User: The target is the cytotoxic translational repressor of a toxin-antitoxin stability system from Rhodospirillales.

Target sequence: MPTVTYRKTPLKVLRRMQPKTARAIRDKVAEITEAPSGQAHGVVKLAGRPGYRVCVGDWRVIFEMDGEALDVLDINTRGGAYKTRKRKRP

Starting minibinder: SEEEAVEHYENVLLVSNSAKEVVRAIRGLVRIIGRKGLAEILKRQAGAMSPRLVKSVAEMLEDEEIKDLLLNTILRYADEEYRRELLAVLSQ

Predicted structure:
């Protein structure tokens, strides 16, 4: 059974997302775990470091994968979009 | 602490694709913050779980009141597209 874990920072980001957007990210992660070796569409190996990225809409998901284990290290917008900054202001 | 346990269970509902993990989180939430507290989380996150995951979770829940709470809250607060998709999955 594939194991997916999320680091603390990406969890905080997901909690702030619209549920539909969070679902899209969850669905992509599940697709990746079910298609090992990066066969899932849009997965790119990172240059100069271990791990991969995939884009889901405006969001970039950074993860490592080791066999059946997938660890989500970061979730951010490409280029630090203003949407992210506005969400951090109460 | 109970606050840390609730946050953990809430995160499971948000990110897990395992029906077993979600069922355990639902039971944990009911134990700590009650059905009313669970409903508030489900309302906030309506649409985050895929429709097939929701169906699997509903099938594993033995408590009919909690099952109804899960389904009715999600159907009420999720958007129309998601509602149609969930209803289609549940009819299979």
């Amino acid at each position: 059974m594939p194991t997916v874990t999320y680091r603390k920072t990406p969890l905080k980001v997901l909690r702030r997302m619209q549920p539909k957007t969070a679902r899209a990210i969850r669905d992509k992660v599940a697709e990746i775990t079910e298609a090992p070796s990066g066969q899932a569409h849009g997965v790119v190996k990172l240059a100069g470091r271990p791990g991969y990225r995939v884009c889901v809409g405006d969001w970039r998901v950074i993860f490592e994968m080791d066999g059946e284990a997938l660890d989500v290290l970061d979730i951010n917008t490409r280029g630090g979009a203003y949407k992210t900054r506005k969400r951090k202001r109460p | 602490s109970e606050e840390e346990a609730v946050e953990h269970y809430e995160n499971v509902l948000l990110v897990s694709n395992s029906a077993k993990e979600v069922v355990r989180a639902i039971r944990g939430l009911v134990r700590i913050i009650g059905r009313k507290g669970l409903a508030e989380i489900l309302k906030r996150q309506a649409g985050a779980m895929s429709p097939r995951l929701v169906k699997s979770v509903a099938e594993m829940l033995e408590d009919e009141e909690i099952k109804d709470l899960l389904l009715n809250t999600i159907l009420r607060y999720a958007d129309e597209e998601y509602r149609r998709e969930l209803l289609a999955v549940l009819s299979q």

Advisor: Every structure here, and every verdict on whether binding rises, falls or holds, is computed rather than measured.

User: Is N11I with G47L expected to enhance or reduce affinity?

Advisor: Expected to reduce it sharply. In the starting design, our first reference, binder Asn11 rests against the target's Leu11, and loop residue Gly47 grazes its Pro19 and Arg23. The mutant has no reliable modelled placement, and either change could be responsible.

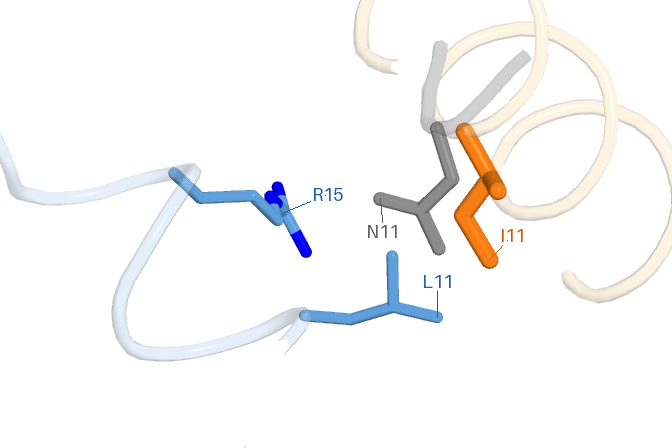
N11I near target Leu11 and Arg15, with the old side chain gray, the new one orange and target residues blue. Here and below, any dashes link polar atoms that lie close in one sampled model; only those that persist from model to model count as bonds in the text.

User: I'm curious whether V15I with N17Q leaves the target bound more firmly.

Advisor: Yes, more firmly by prediction, so this becomes the reference. Binder position 15 still meets the target's Tyr6 and Leu11, and position 17 still skims its Arg26 and Ala30. Isoleucine may fill the hydrophobic patch better, but neither change is isolated.

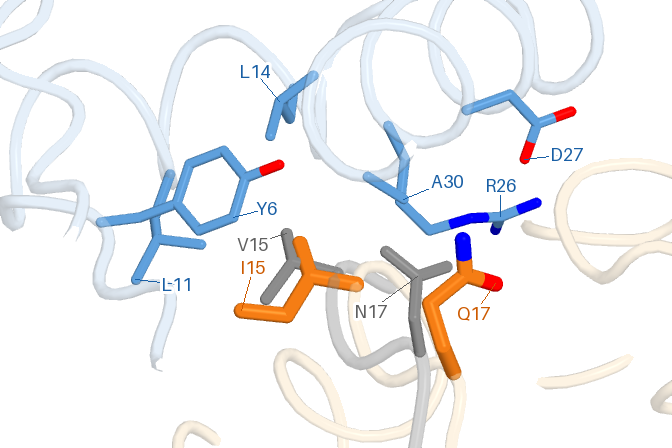
V15I and N17Q with target Tyr6, Leu11, Arg26 and Ala30.

User: What are E7D, I15A and D79F likely to do to binding?

Advisor: Likely diminish it greatly, with no dependable complex emerging. Shortening binder Glu7 may strain its salt bridge to target Arg15, and alanine offers target Tyr6 and Leu11 little surface. Binder Asp79 only brushes target Lys20.

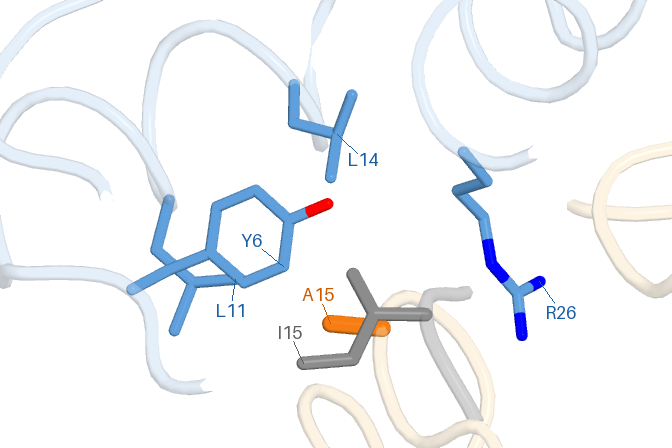
I15A beside target Tyr6 and Leu11.

User: Do E7I and Q45N leave predicted binding intact?

Advisor: No, they impair it severely, leaving the placement uncertain. Isoleucine cannot replace binder Glu7's salt bridge to target Arg15, though the change at Gln45, on the fringe of target Pro19, may also contribute.

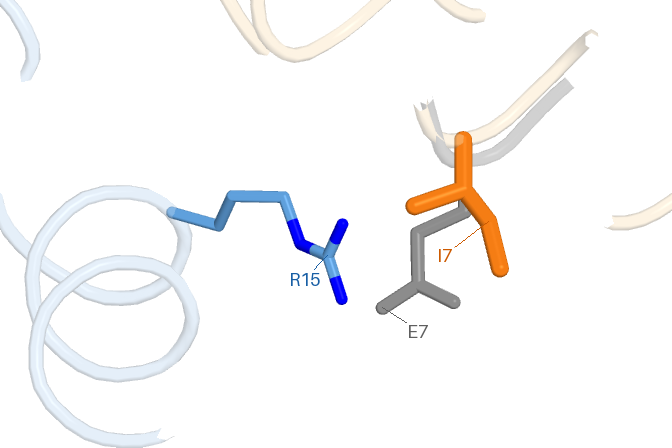
E7I beside target Arg15.

User: Is the S16E mutant a stronger predicted binder than the reference?

Advisor: No, far weaker. Binder Ser16 has no persistent contact in this reference, and glutamate merely grazes target Arg26, while binder Glu10 loses touch with target Arg15. That hardly explains such a drop; perhaps the loop needs serine to hold its shape.

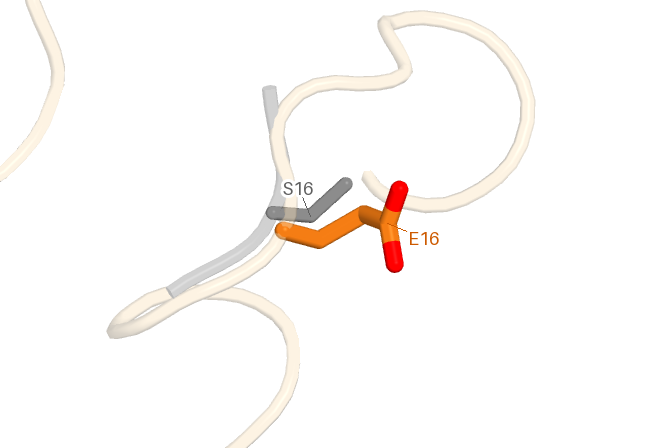
S16E, with no target residue close enough to draw.

User: Should N11K, L14A and Y82E go into the affinity-maturation round?

Advisor: No; they are predicted to undermine binding badly, and no credible complex forms. Lysine puts positive charge where binder Asn11 hydrogen-bonds to target Arg15. Alanine trims binder Leu14, which nestles against the target's Leu14 and Arg15, and glutamate removes the Tyr82 ring lying against target Arg23.

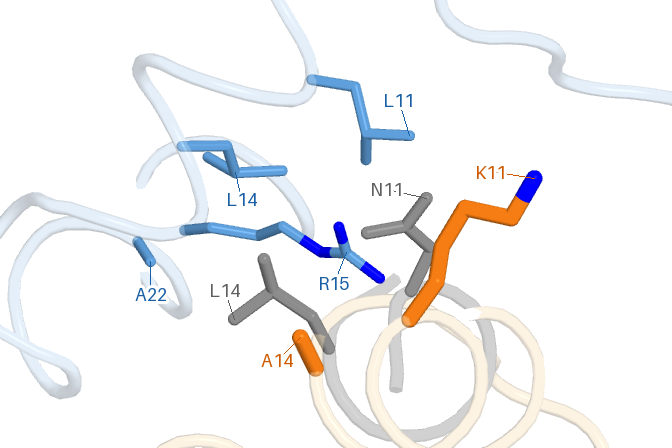
L14A and N11K with target Leu11, Leu14 and Arg15.

User: Is E7K with S16D expected to raise or lower affinity?

Advisor: Expected to lower it greatly, with no trustworthy placement. Lysine reverses the binder's charge opposite target Arg15, and aspartate repeats the acidic substitution at Ser16. Either could suffice.

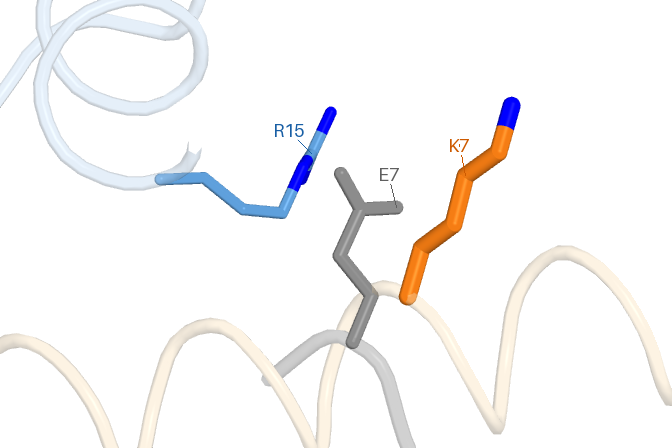
E7K beside target Arg15.

User: Would N11I, R44F and Q45M hold the target more firmly?

Advisor: No, far less firmly by prediction, and the complex is unresolved. Isoleucine cannot make binder Asn11's side-chain hydrogen bond to target Arg15. The other changes put hydrophobic groups near target Pro19, so the cause remains ambiguous.

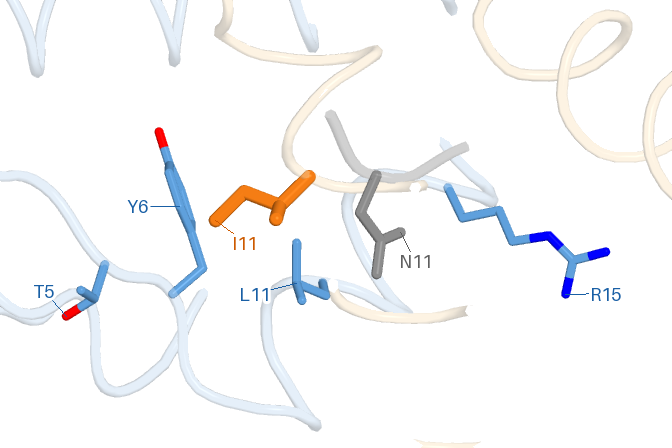
N11I near target Leu11 and Arg15.

User: What's the likely effect of E10Y, L14D and G47V?

Advisor: Likely much diminished binding, without a reliable arrangement. Binder Glu10 and Leu14 both lie against target Arg15, and Gly47 is near target Pro19. Aspartate plausibly pays a price for carrying charge into the greasy contact with target Leu14.

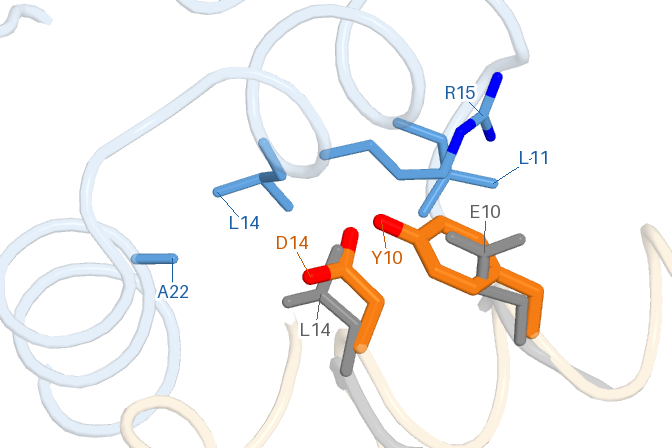
L14D and E10Y, laid onto the earlier design's pose, near target Leu14 and Arg15.

User: Does binding survive E7D, E10R and Y82F?

Advisor: No, it is predicted to suffer heavily. Binder Asp7 keeps the salt bridge to target Arg15, and Phe82 still leans on target Arg23. Binder Arg10, however, crowds Arg15 with like charge, making repulsion the leading suspect.

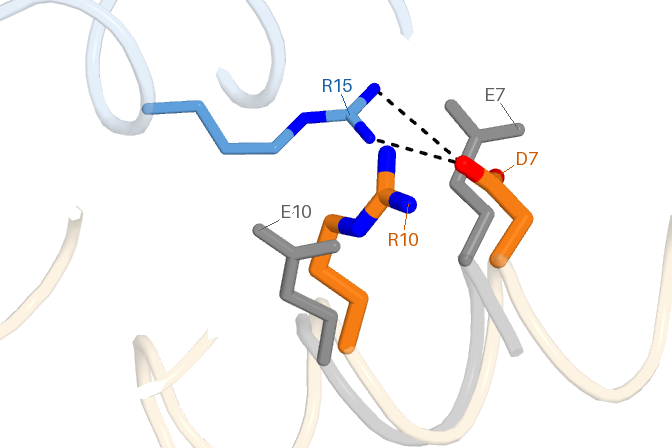
E7D and E10R beside target Arg15.

User: Is the L14Y mutant predicted to bind more strongly?

Advisor: No, far more weakly, with no convincing placement. Binder Leu14 fits against the target's Leu14 and Arg15 while hydrogen-bonding through its backbone to target Arg26. Tyrosine is probably too bulky or polar for that spot.

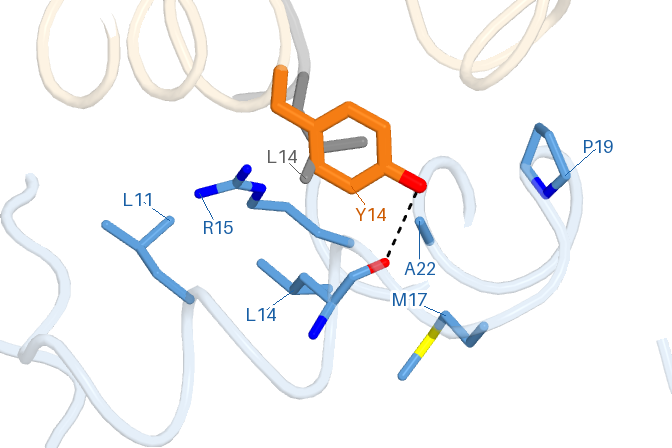
L14Y among target Leu11, Leu14, Arg15 and Ala22.

User: Should I15V and E81D go forward into maturation?

Advisor: Not as a pair; they are predicted to weaken binding. Binder Val15 still contacts target Tyr6 and Leu11, but Asp81 loses the salt bridge Glu81 makes to target Lys20, presumably for lack of reach.

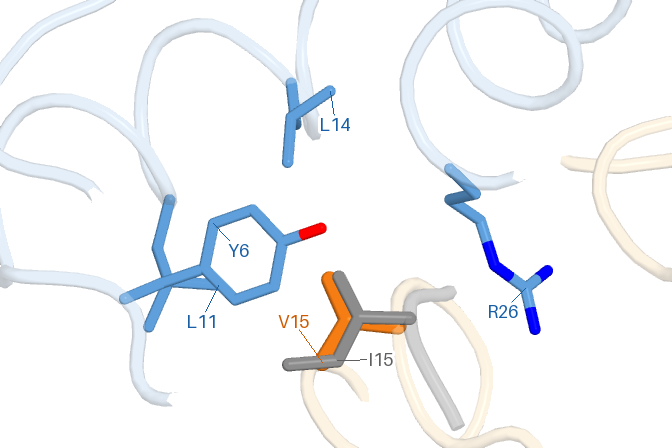
I15V beside target Tyr6 and Leu11.

User: Is A48R expected to enhance or reduce affinity?

Advisor: Expected to reduce it. Binder Arg48 keeps alanine's contacts with target Pro19 and Arg26 and adds hydrogen bonds to the backbone of target Leu14, Arg15 and Met17. Yet binder Glu7 and Glu10 both lose target Arg15, which may outweigh those gains.

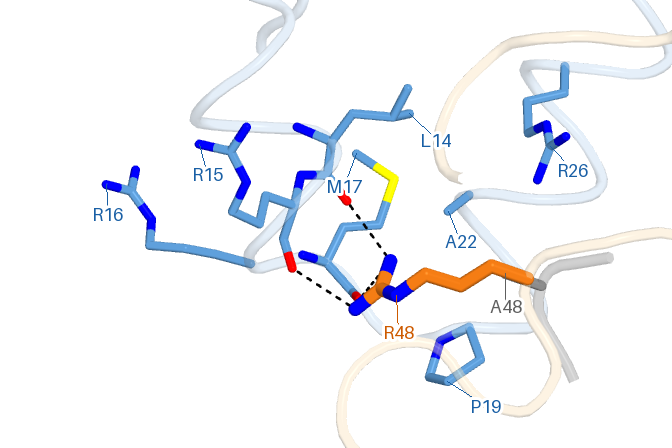
A48R among target Leu14, Arg15, Met17, Pro19 and Arg26.

User: I'd like to know whether A48V gives a firmer hold.

Advisor: Yes, firmer in the prediction, making this the reference. Binder Val48 presses against target Arg26 as well as Pro19. Its backbone hydrogen bond to Arg26 drops out here, while binder Ser16 regains one. A little more uncharged bulk seems to suit this site.

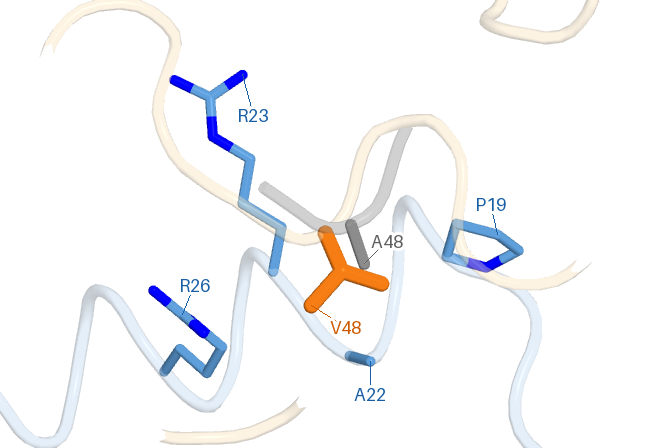
A48V with target Pro19 and Arg26.

User: What are S16Q and G47I likely to do?

Advisor: Likely diminish binding greatly. Binder Gln16 loses serine's backbone hydrogen bond to target Arg26. Binder Ile47 gains contacts with target Pro19, Lys20 and Arg23, but binder Tyr82 and Glu85 both let go of Arg23, suggesting a shifted fit.

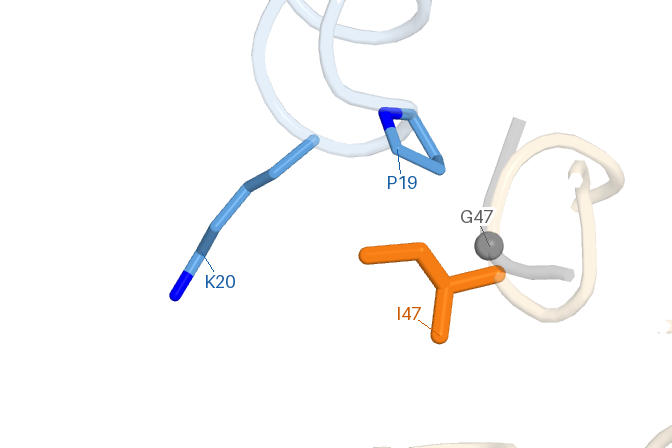
G47I beside target Pro19 and Lys20.

User: Do E7R, Q17E and L53R leave binding intact?

Advisor: No, they are predicted to impair it. Binder Arg7 forfeits the salt bridge to target Arg15, Glu17 loses its light contact with target Arg26 and Ala30, and Arg53 brings like charge close to Arg26.

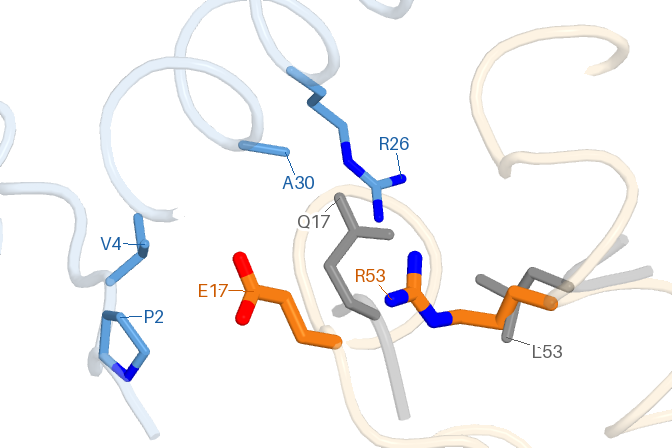
Q17E and L53R near target Arg26 and Ala30.

User: Is the mutant with E10D, I15V and R52N a stronger binder?

Advisor: Yes, predicted stronger, and it becomes the reference. Binder Glu10 only skims target Arg15, whereas Asp10 forms a salt bridge with it as Glu7's disappears. Binder Val15 retains target Tyr6 and Leu11, and Asn52 sheds a positive charge without making lasting contact. The new bridge may help, but no change is isolated.

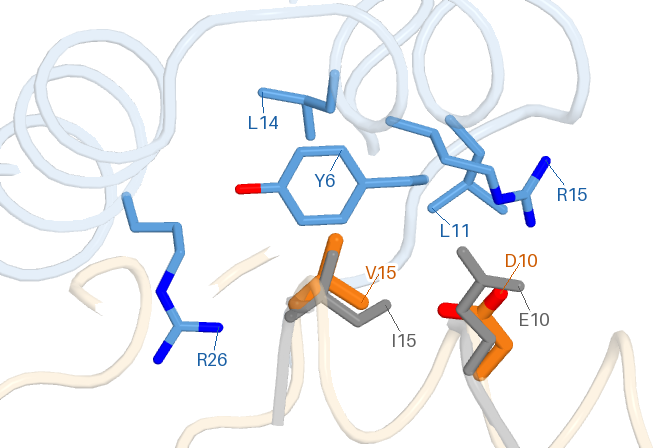
I15V and E10D with target Tyr6, Leu11 and Arg15.

User: Do R24E, R44P and V48F belong in the maturation round?

Advisor: No; they are predicted to undermine binding. Binder position 24 stays off the interface. Pro44 removes both contact and repulsion with target Arg15, and may disturb its helix. Binder Phe48 reaches target Arg15 and Ala22 but stops pressing on Arg26, which also loses its hydrogen bond to binder Ser16.

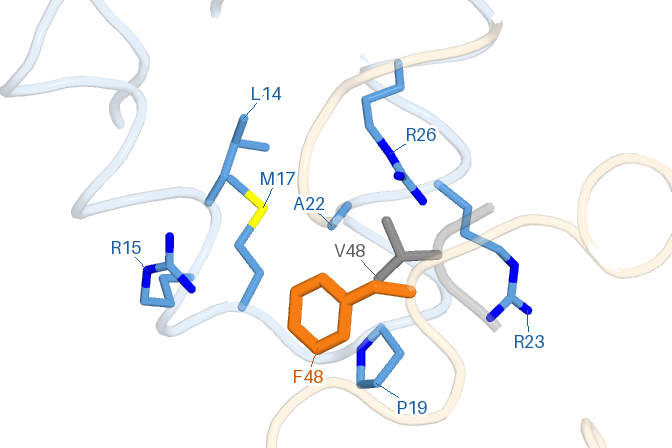
V48F among target Arg15, Pro19, Ala22 and Arg26.

User: Are L14R, R44Q and E85P expected to raise or lower affinity?

Advisor: Expected to lower it greatly. Binder Arg14 abandons target Leu14 and sets positive charge beside target Arg15. Binder Gln44 no longer touches Arg15, and Pro85 gives up glutamate's salt bridge to target Arg23.

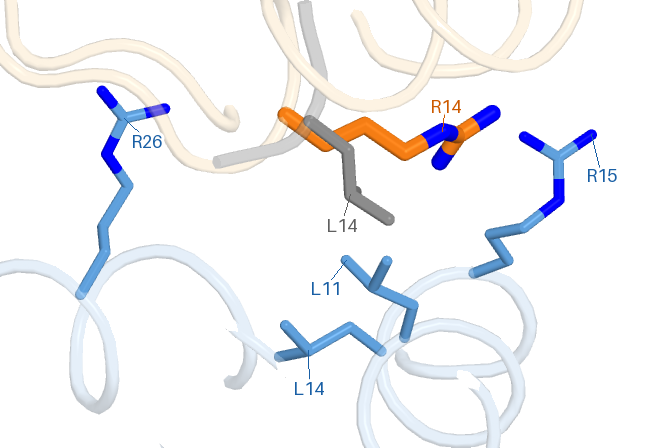
L14R beside target Leu14, Arg15 and Arg26.

User: Which design comes out best, and what does this target want?

Advisor: The best carries E10D, N17Q, A48V and R52N, with Val15 restored. It is predicted to bind far better than the start, through a confidently modelled interface.

Final sequence: SEEEAVEHYDNVLLVSQSAKEVVRAIRGLVRIIGRKGLAEILKRQAGVMSPNLVKSVAEMLEDEEIKDLLLNTILRYADEEYRRELLAVLSQ

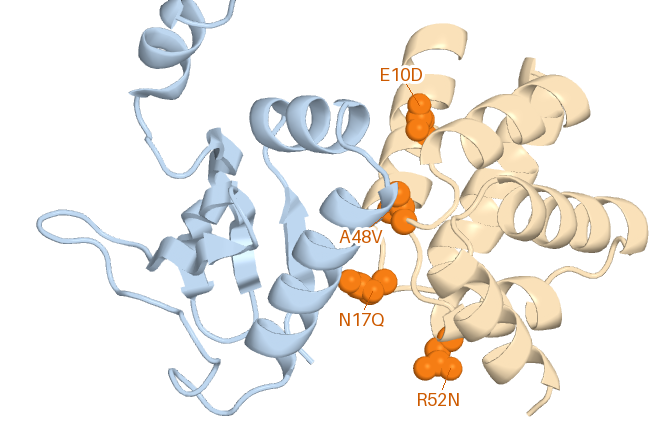
The final complex, with the target pale blue, the binder pale orange and side chains differing from the start as orange spheres.

The predictions favor a compact hydrophobic center: binder Leu14 against target Leu14 and Arg15, valine or isoleucine at 15 against target Tyr6 and Leu11, and Val48 against target Pro19 and Arg26. They favor small polar residues alongside, with binder Asn11 hydrogen-bonding to target Arg15 and Ser16 bonding through its backbone to target Arg26.

Around that center, they favor acids facing the target's basic residues: binder Asp10 for Arg15, Glu81 for Lys20 and Glu85 for Arg23. They disfavor replacing binder Leu14 or Ser16 and putting a large residue at 48. Enlarging binder Gly47 or adding positive charge near target Arg15 and Arg26 also looks unfavorable, though that evidence comes mostly from combined changes.